# Fitting a minibinder to a RinA family regulator

The site on this target, a RinA family phage transcriptional regulator from Eubacteriales, poses a mixed chemical problem. Its helices expose aromatic and aliphatic side chains among lysines and carboxylates, so a binder must cover greasy surface while accommodating charges of both signs. All structures and binding effects described here are computed, and none is measured.

Target sequence: MQAEEIMEKKIASAMEVCKKYNRIKADGKKAEAVWKYNLDMAADAKYPKETEMYEEYADKALAGFKASIKWLKIVDRAMRMVLPYEAEQVLIQHFVEGKPLKSIRGGRNQYMSRTTATKYKKIGIQKLADNISSVEADLKKLEETLENSL

Starting minibinder, 93 residues: MMSLKEVRKKLKKLLKSGDLESFKEARELVEEAVDEGYDDSPILDRQFKKFANEVAFGKDSDLESNKRSLKRLIKLIEEIEEIEDDLEYFYRR

Predicted complex (target, then binder):
Amino acid sequence: MQAEEIMEKKIASAMEVCKKYNRIKADGKKAEAVWKYNLDMAADAKYPKETEMYEEYADKALAGFKASIKWLKIVDRAMRMVLPYEAEQVLIQHFVEGKPLKSIRGGRNQYMSRTTATKYKKIGIQKLADNISSVEADLKKLEETLENSL
Amino acid sequence: MMSLKEVRKKLKKLLKSGDLESFKEARELVEEAVDEGYDDSPILDRQFKKFANEVAFGKDSDLESNKRSLKRLIKLIEEIEEIEDDLEYFYRR
């Protein structure tokens, strides 16, 4: 297998992780809401069989919520390990905080040019790909747990 | 005033004993927790009230029903204790 092809796939995977970060967080909020809803329904249920049913749904939703938190922790840690600092900040400010590339602040709180931010975005994704390569299977399993809980 | 962790520990001991007096004591403990309001979770409050209302003492099958209800309550308390730090992390922004 060609080294360039493997690296391109890892970079594409890391870009996908960055792009879905806030969707994972939003789905986590949904899973938390489903968990709370089913606990409320279990509390109001008249019959033990109904209570058990709602508690099973609540358990599934809680597992999804926990999966979203673990996913976010793994990705946050992997982003924080990115060097240089400007590359880390572009990943966080652009993909996590939703800032456009022209609004990103680097060292000494100074704005970057859009060209410089684009350069550091590319570097950041390449470094992130290295940092998550060993945990890509773990991240996909967590995504599946979250998806199935909804 | 008892913490949620202290309530959980006492409820676990009472579940282990599993006799009529233990379930009476568990109901009293839960009712006191509701009255004191140290549980500031609406979900826990509703589940505490449900447990207190479900516990029964009229026939032998009530002991198994009471045991199941107490296990559910303890499980919920453990789940909430487990995710408190995770909730803070999730909403840190």

The binder presents its third and fourth helices to the site. Substitutions are always in the binder, and their contact partners are always target residues. Each variant is built on and compared with the working design, the best so far.

## The polar contacts of helices 3 and 4

We begin with arginine 72 to glutamate and aspartate 86 to arginine, which form salt bridges to target Glu55 and Lys73, respectively. Predicted affinity declines sharply, and no reliable complex emerges. Both reversals would put like charges together, a plausible cause.

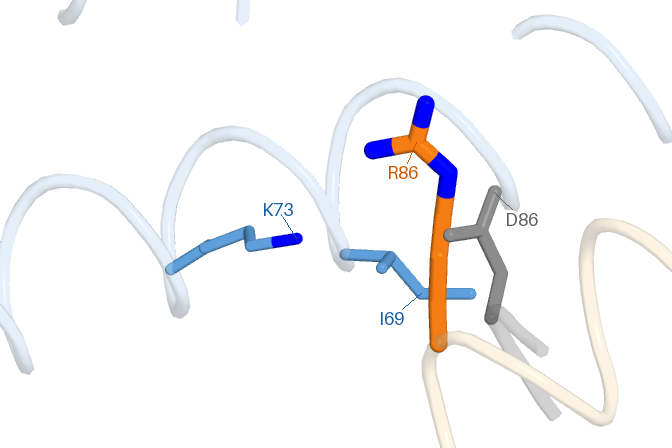
Aspartate 86 to arginine near target Ile69 and Lys73, with the old side chain gray, the new one orange and target residues blue. These views use one predicted model apiece and draw its polar contacts as dashes; the text follows the consensus of the predictions, so the two can differ.

Next come isoleucine 43 to glutamate and lysine 75 to threonine. Ile43 rests on target Lys36 and Leu39, while Lys75 pairs with Asp59. The prediction is greatly reduced binding, again without a trustworthy pose. Losing either the hydrophobic contact or the salt bridge could be responsible.

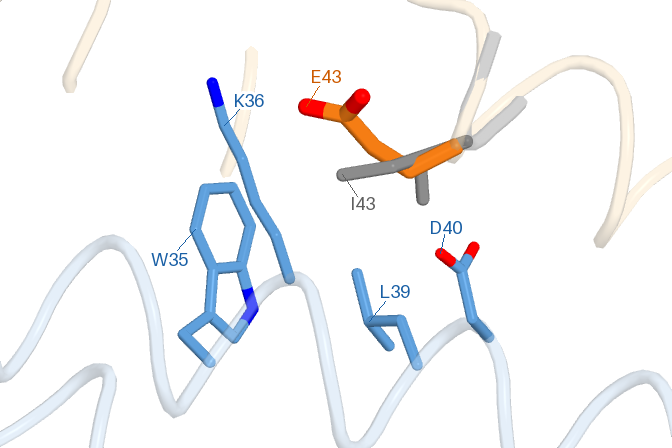
Isoleucine 43 to glutamate beside target Trp35, Lys36, Leu39 and Asp40.

Glutamate 36 to aspartate, at a position without steady contacts, accompanies glutamate 79 to glutamine. Glu79 lies against target Leu62, close to the like charge of Asp59. This variant is a stronger predicted binder and becomes the working design. Gln79 keeps the packing and hydrogen-bonds to Asp59, while Asp36 stays uninvolved. Replacing repulsion with a hydrogen bond is the likely, though not isolated, benefit.

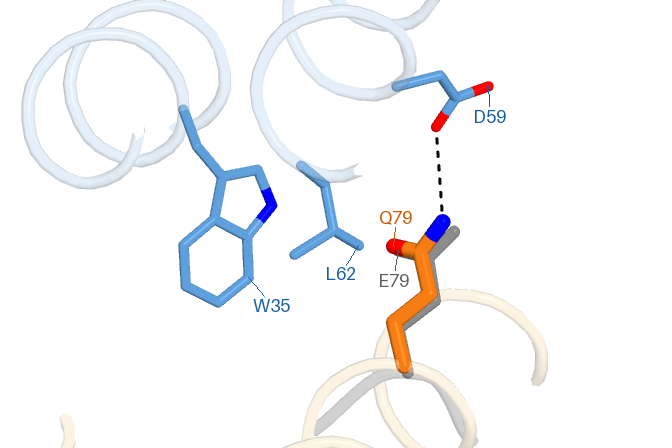
Glutamate 79 to glutamine with target Trp35, Asp59 and Leu62.

Now take lysine 50 to glutamate and glutamate 82 to threonine. Lys50 hydrogen-bonds to the target backbone at Ala42 and Ala45, and Glu82 pairs with Lys66. Computed affinity decreases. Glu50, unable to donate those bonds, disengages, and Thr82 reduces a salt bridge to a hydrogen bond; either may matter.

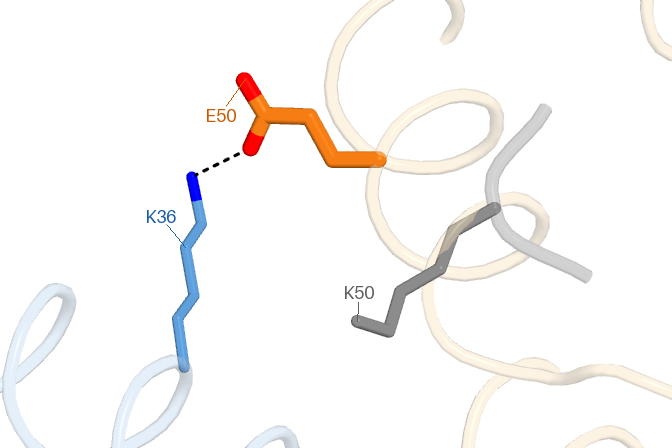
Lysine 50 to glutamate, with the old binder overlaid on the new pose and target Lys36 drawn.

Arginine 72 to glycine comes with tyrosine 89 to phenylalanine. Arg72 pairs with target Glu55, while Tyr89 leans on Lys73 and hydrogen-bonds to Asp76. On this prediction, binding would be weaker. Gly72 loses contact, and Phe89 packs against Leu72, Lys73 and Asp76 without the hydroxyl. Both carboxylates lose a polar partner, which may explain it.

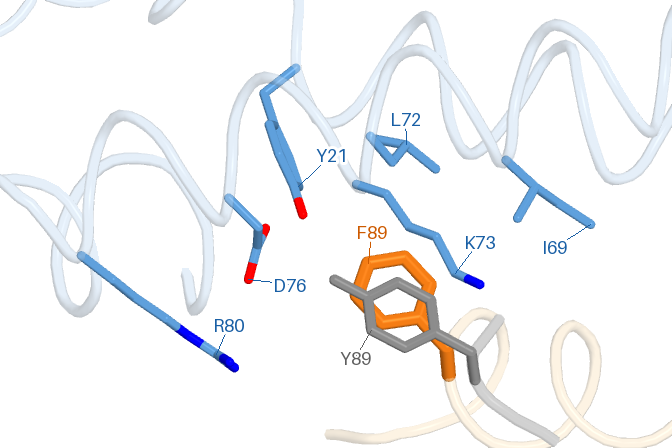
Tyrosine 89 to phenylalanine among target Tyr21, Ile69, Leu72, Lys73, Asp76 and Arg80.

With lysine 50 to methionine and arginine 72 to methionine, the residues concerned are those bonding to the target backbone and Glu55. Binding is likely worse. Met50 still packs against Ala43 and Met72 against Thr51 and Glu55, suggesting that this packing cannot replace the polar bonds.

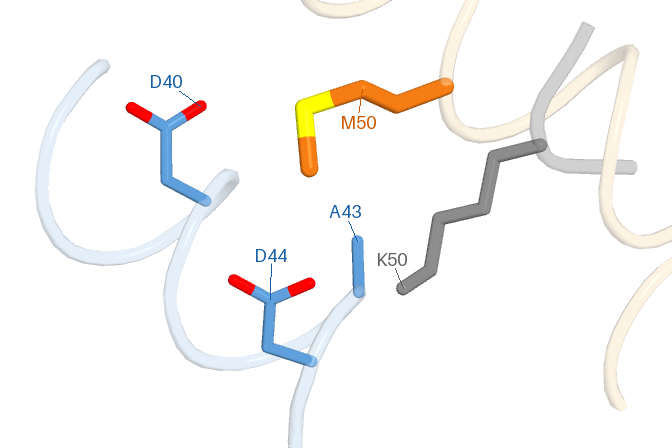
Lysine 50 to methionine near target Asp40, Ala43 and Asp44, with the old binder overlaid on the new pose.

## The hydrophobic patch and the binder's tail

Here we have isoleucine 83 to valine and arginine 93 to leucine. Ile83 sits against target Trp35, Leu62 and Lys66, and Arg93 hydrogen-bonds to Tyr21. Modelled affinity drops steeply. Val83 touches Trp35 and Phe65 but loses Leu62 and Lys66, while Leu93 only grazes the target. An underfilled patch is one possible reason.

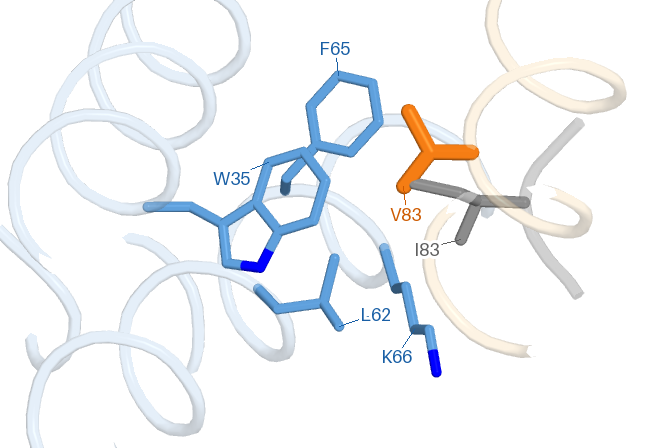
Isoleucine 83 to valine against target Trp35, Leu62, Phe65 and Lys66.

Isoleucine 83 to threonine probes the same patch, alongside tyrosine 89 to glutamate at the contact with target Lys73 and Asp76. The predicted effect is a large loss of binding, with no dependable pose. A hydroxyl amid hydrophobic groups and a carboxylate beside Asp76 could each be costly.

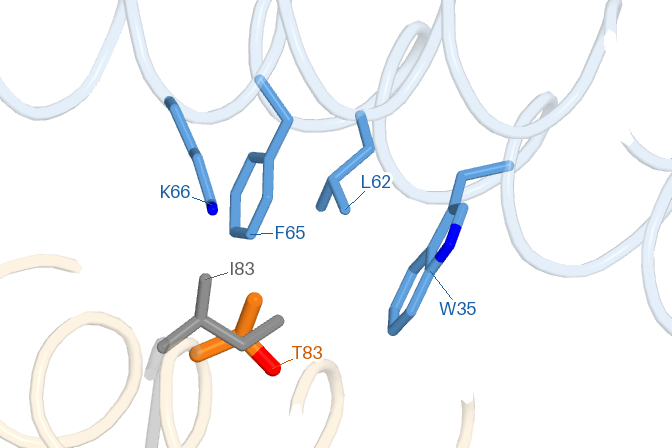
Isoleucine 83 to threonine with target Trp35, Leu62, Phe65 and Lys66.

Then come arginine 46 to glutamate and arginine 93 to histidine. Arg46 pairs with target Asp40 and Asp44; Arg93 bonds to Tyr21 near the like charge of Lys25. Predicted binding is about the same, and the working design stays. Both new residues make only glancing contact, but binder Gln47 picks up Asp40 and Lys50 picks up Asp44, perhaps compensating.

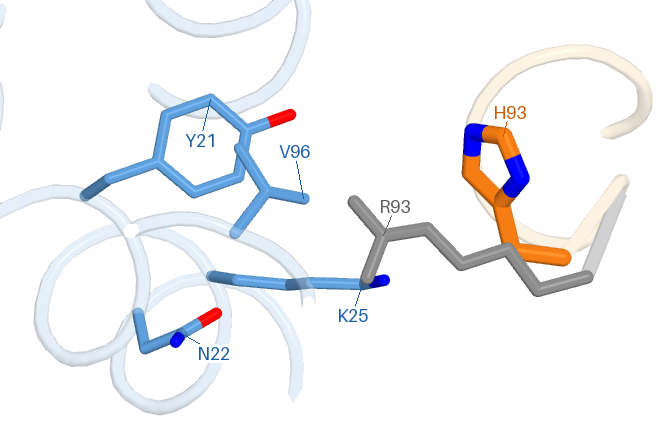
Arginine 93 to histidine near target Tyr21, Asn22, Lys25 and Val96.

Arginine 72 to histidine, opposite target Glu55, is paired with phenylalanine 90 to methionine. Phe90 nestles among Lys25, Gly28, Lys29, Phe65, Ile69 and Leu72. Computed affinity increases, and both substitutions are carried forward. His72 hydrogen-bonds to Glu55, Met90 keeps the same neighbors, and binder Asp86, Leu87 and Tyr91 gain packing. Flexible methionine may let the helix settle, though histidine could equally contribute.

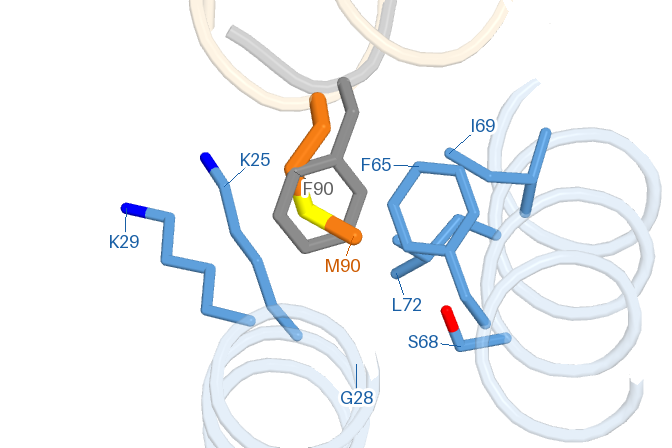
Phenylalanine 90 to methionine among target Lys25, Gly28, Lys29, Phe65, Ser68, Ile69 and Leu72.

## The start of helix 3 and the end of helix 4

Consider isoleucine 43 to threonine with arginine 46 to tyrosine. Ile43 covers target Lys36 and Leu39, and Arg46 pairs with Asp40 and Asp44. This would make binding weaker, according to the prediction. Tyr46 hydrogen-bonds to Asp44, but Thr43 hardly reaches the target. Since Arg46 has already been replaced without evident cost, I suspect position 43.

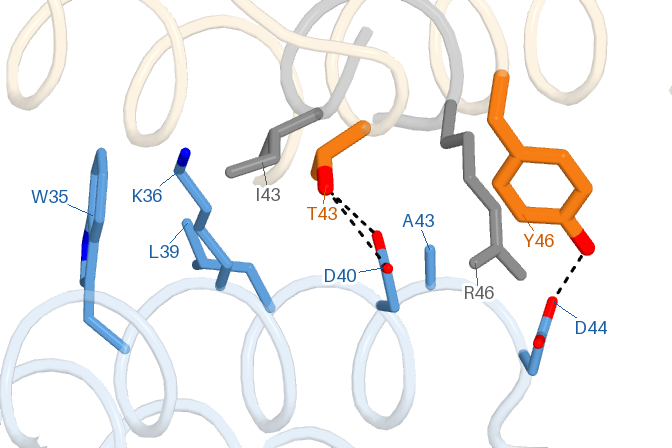
Arginine 46 to tyrosine and isoleucine 43 to threonine, facing target Trp35, Lys36, Leu39, Asp40, Ala43 and Asp44.

Isoleucine 43 to leucine alters that same Lys36 and Leu39 contact, together with aspartate 86 to glutamine. Asp86 touches target Phe65 and Ile69 and pairs with Lys73. The likely result is worse binding. The binder docks differently, with Leu43 on Lys30, Val34 and Leu150 and Gln86 brushing Lys29. Altered shape or lost charge may have loosened the original arrangement.

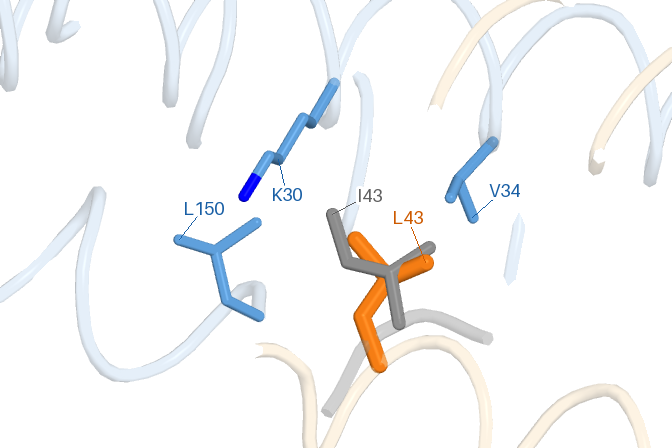
Isoleucine 43 to leucine with target Lys30, Val34 and Leu150, the old binder overlaid on the new pose.

Next are tyrosine 89 to leucine and arginine 93 to asparagine. Tyr89 engages target Lys73 and Asp76, while Arg93 now lies near Arg80. Predicted affinity falls a long way. Leu89 packs against Leu72 and Lys73, Asn93 has no steady partner, and binder Asp86 and Leu87 lose packing. As with the other replacements of Tyr89, the missing bond to Asp76 is a suspect.

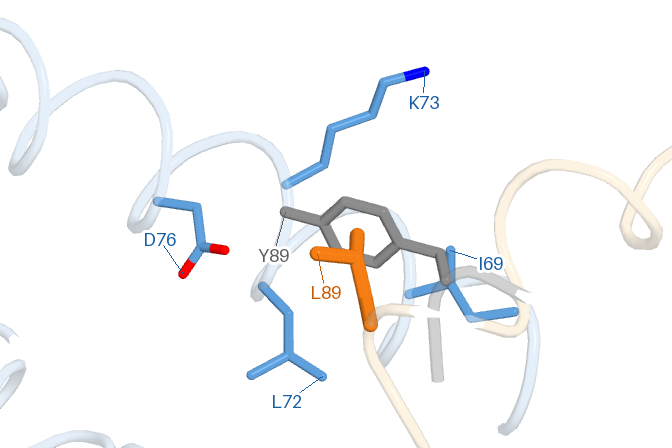
Tyrosine 89 to leucine beside target Ile69, Leu72, Lys73 and Asp76.

## The surface around target Leu39

Arginine 68 to methionine accompanies histidine 72 to phenylalanine. Arg68 skims target Glu52, and His72 hydrogen-bonds to Glu55. Predicted binding is essentially unchanged, so neither is kept. Met68 makes no steady contact, while Phe72 rests on Leu39 and Glu55. Ring packing may make up for the hydrogen bond.

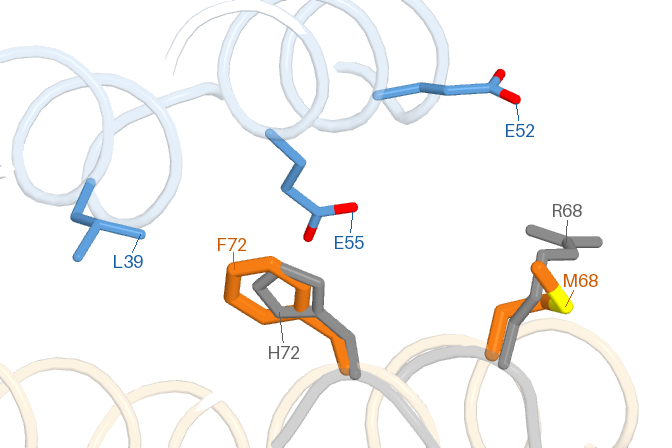
Histidine 72 to phenylalanine and arginine 68 to methionine near target Leu39, Glu52 and Glu55.

Glutamate 54 to methionine, at a position with no steady partner, comes with leucine 76 to valine, where Leu76 touches target Leu39. This is a far stronger predicted binder and becomes the working design. Val76 keeps Leu39 and Met54 remains unengaged, while binder Gln47 gains a hydrogen bond to Asp40 and Lys50 packs against Asp40 and Asp44. A smaller side chain might let helix 3 reseat, but the contacts do not explain so large a gain.

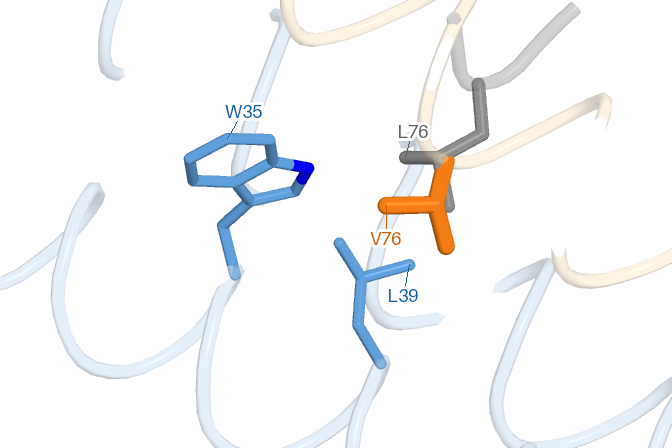
Leucine 76 to valine by target Trp35 and Leu39.

Arginine 46 to tyrosine returns, with tyrosine 91 to arginine. Arg46 pairs with target Asp40, while Tyr91 packs against Lys29 and hydrogen-bonds to Glu32. Computed affinity decreases greatly. The pose shifts, Tyr46 moves over to Leu39, Ala42, Ala43 and Glu55, and Arg91 loses contact. Tyr91's ring may help hold the binder in register.

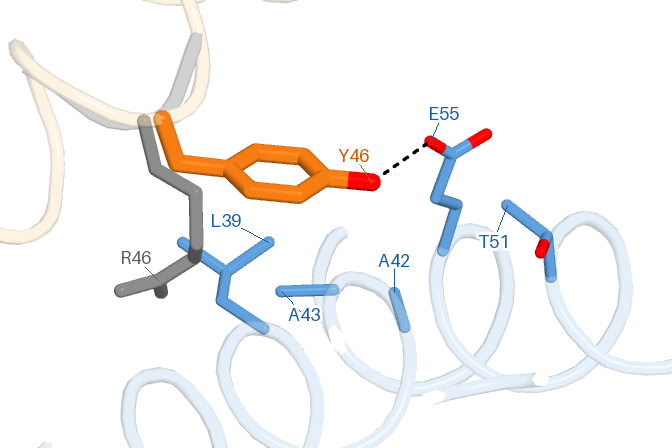
Arginine 46 to tyrosine with target Leu39, Ala42, Ala43, Thr51 and Glu55, the old binder overlaid on the new pose.

Now serine 41 to aspartate, in a loop without steady contacts, joins glutamine 47 to asparagine. Gln47 hydrogen-bonds to target Asp40 and the backbone of Leu39. On this prediction, binding weakens. Asp41 stays unengaged and Asn47 makes only marginal contact, probably because its amide falls a methylene short.

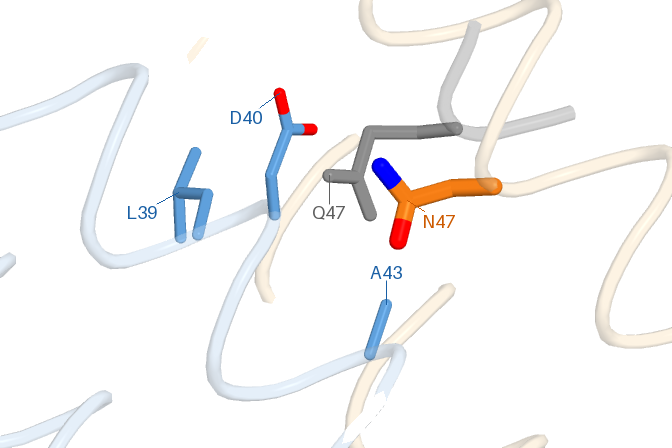
Glutamine 47 to asparagine opposite target Leu39, Asp40 and Ala43.

Arginine 46 to tyrosine, at the salt bridge with target Asp40, is also combined with isoleucine 80 to phenylalanine, where Ile80 touches Trp35. Binding is likely unchanged, and the working design stays. Tyr46 covers Asp40 and hydrogen-bonds to Asp44, while Phe80 only brushes Trp35. Tyrosine thus seems tolerable at 46, pointing toward its companion substitutions in the earlier losses.

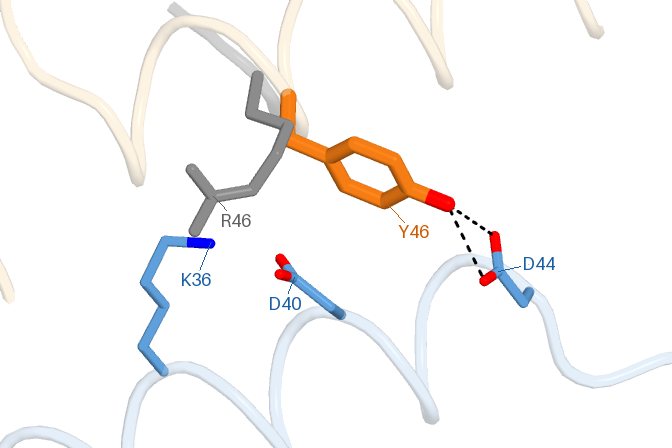
Arginine 46 to tyrosine near target Lys36, Asp40 and Asp44.

## What the target asks of a binder

The best design carries Asp36, Met54, His72, Val76, Gln79 and Met90, and is predicted to bind far better than the start, with a confidently modelled interface.

Final sequence: MMSLKEVRKKLKKLLKSGDLESFKEARELVEEAVDDGYDDSPILDRQFKKFANMVAFGKDSDLESNKRSLKHLIKVIEQIEEIEDDLEYMYRR

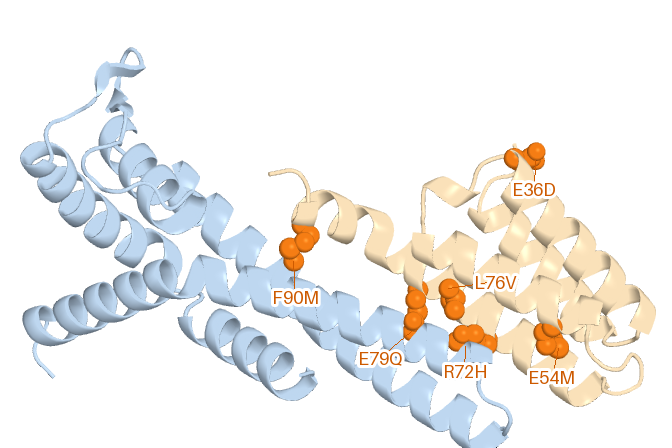
The final complex, target pale blue and binder pale orange, with side chains that differ from the start as orange spheres.

Because substitutions came in pairs, individual preferences remain inferences. The predictions favor a hydrophobic ridge on binder helix 4: valine at 76 against target Leu39, isoleucine at 83 over Trp35, Leu62 and Phe65, and methionine at 90 between Gly28, Phe65 and Leu72. Beside it, they favor binder Tyr89 and Tyr91, which combine packing with hydrogen bonds to target Asp76 and Glu32.

Around that ridge, they favor matched polar groups: binder Gln79 and Lys75 facing target Asp59, Glu82 facing Lys66, and Asp86 facing Lys73. Position 72 suits histidine and appears to accept phenylalanine. Helix 3 does best retaining Ile43, the full reach of Gln47 and the amine of Lys50, while position 46 seems more permissive.

The predictions argue against placing carboxylates opposite target Glu55, Asp59 or Asp76, or a positive charge opposite Lys73. They also disfavor shrinking binder Ile83, making position 43 polar, shortening Gln47 and giving up either tyrosine at 89 or 91.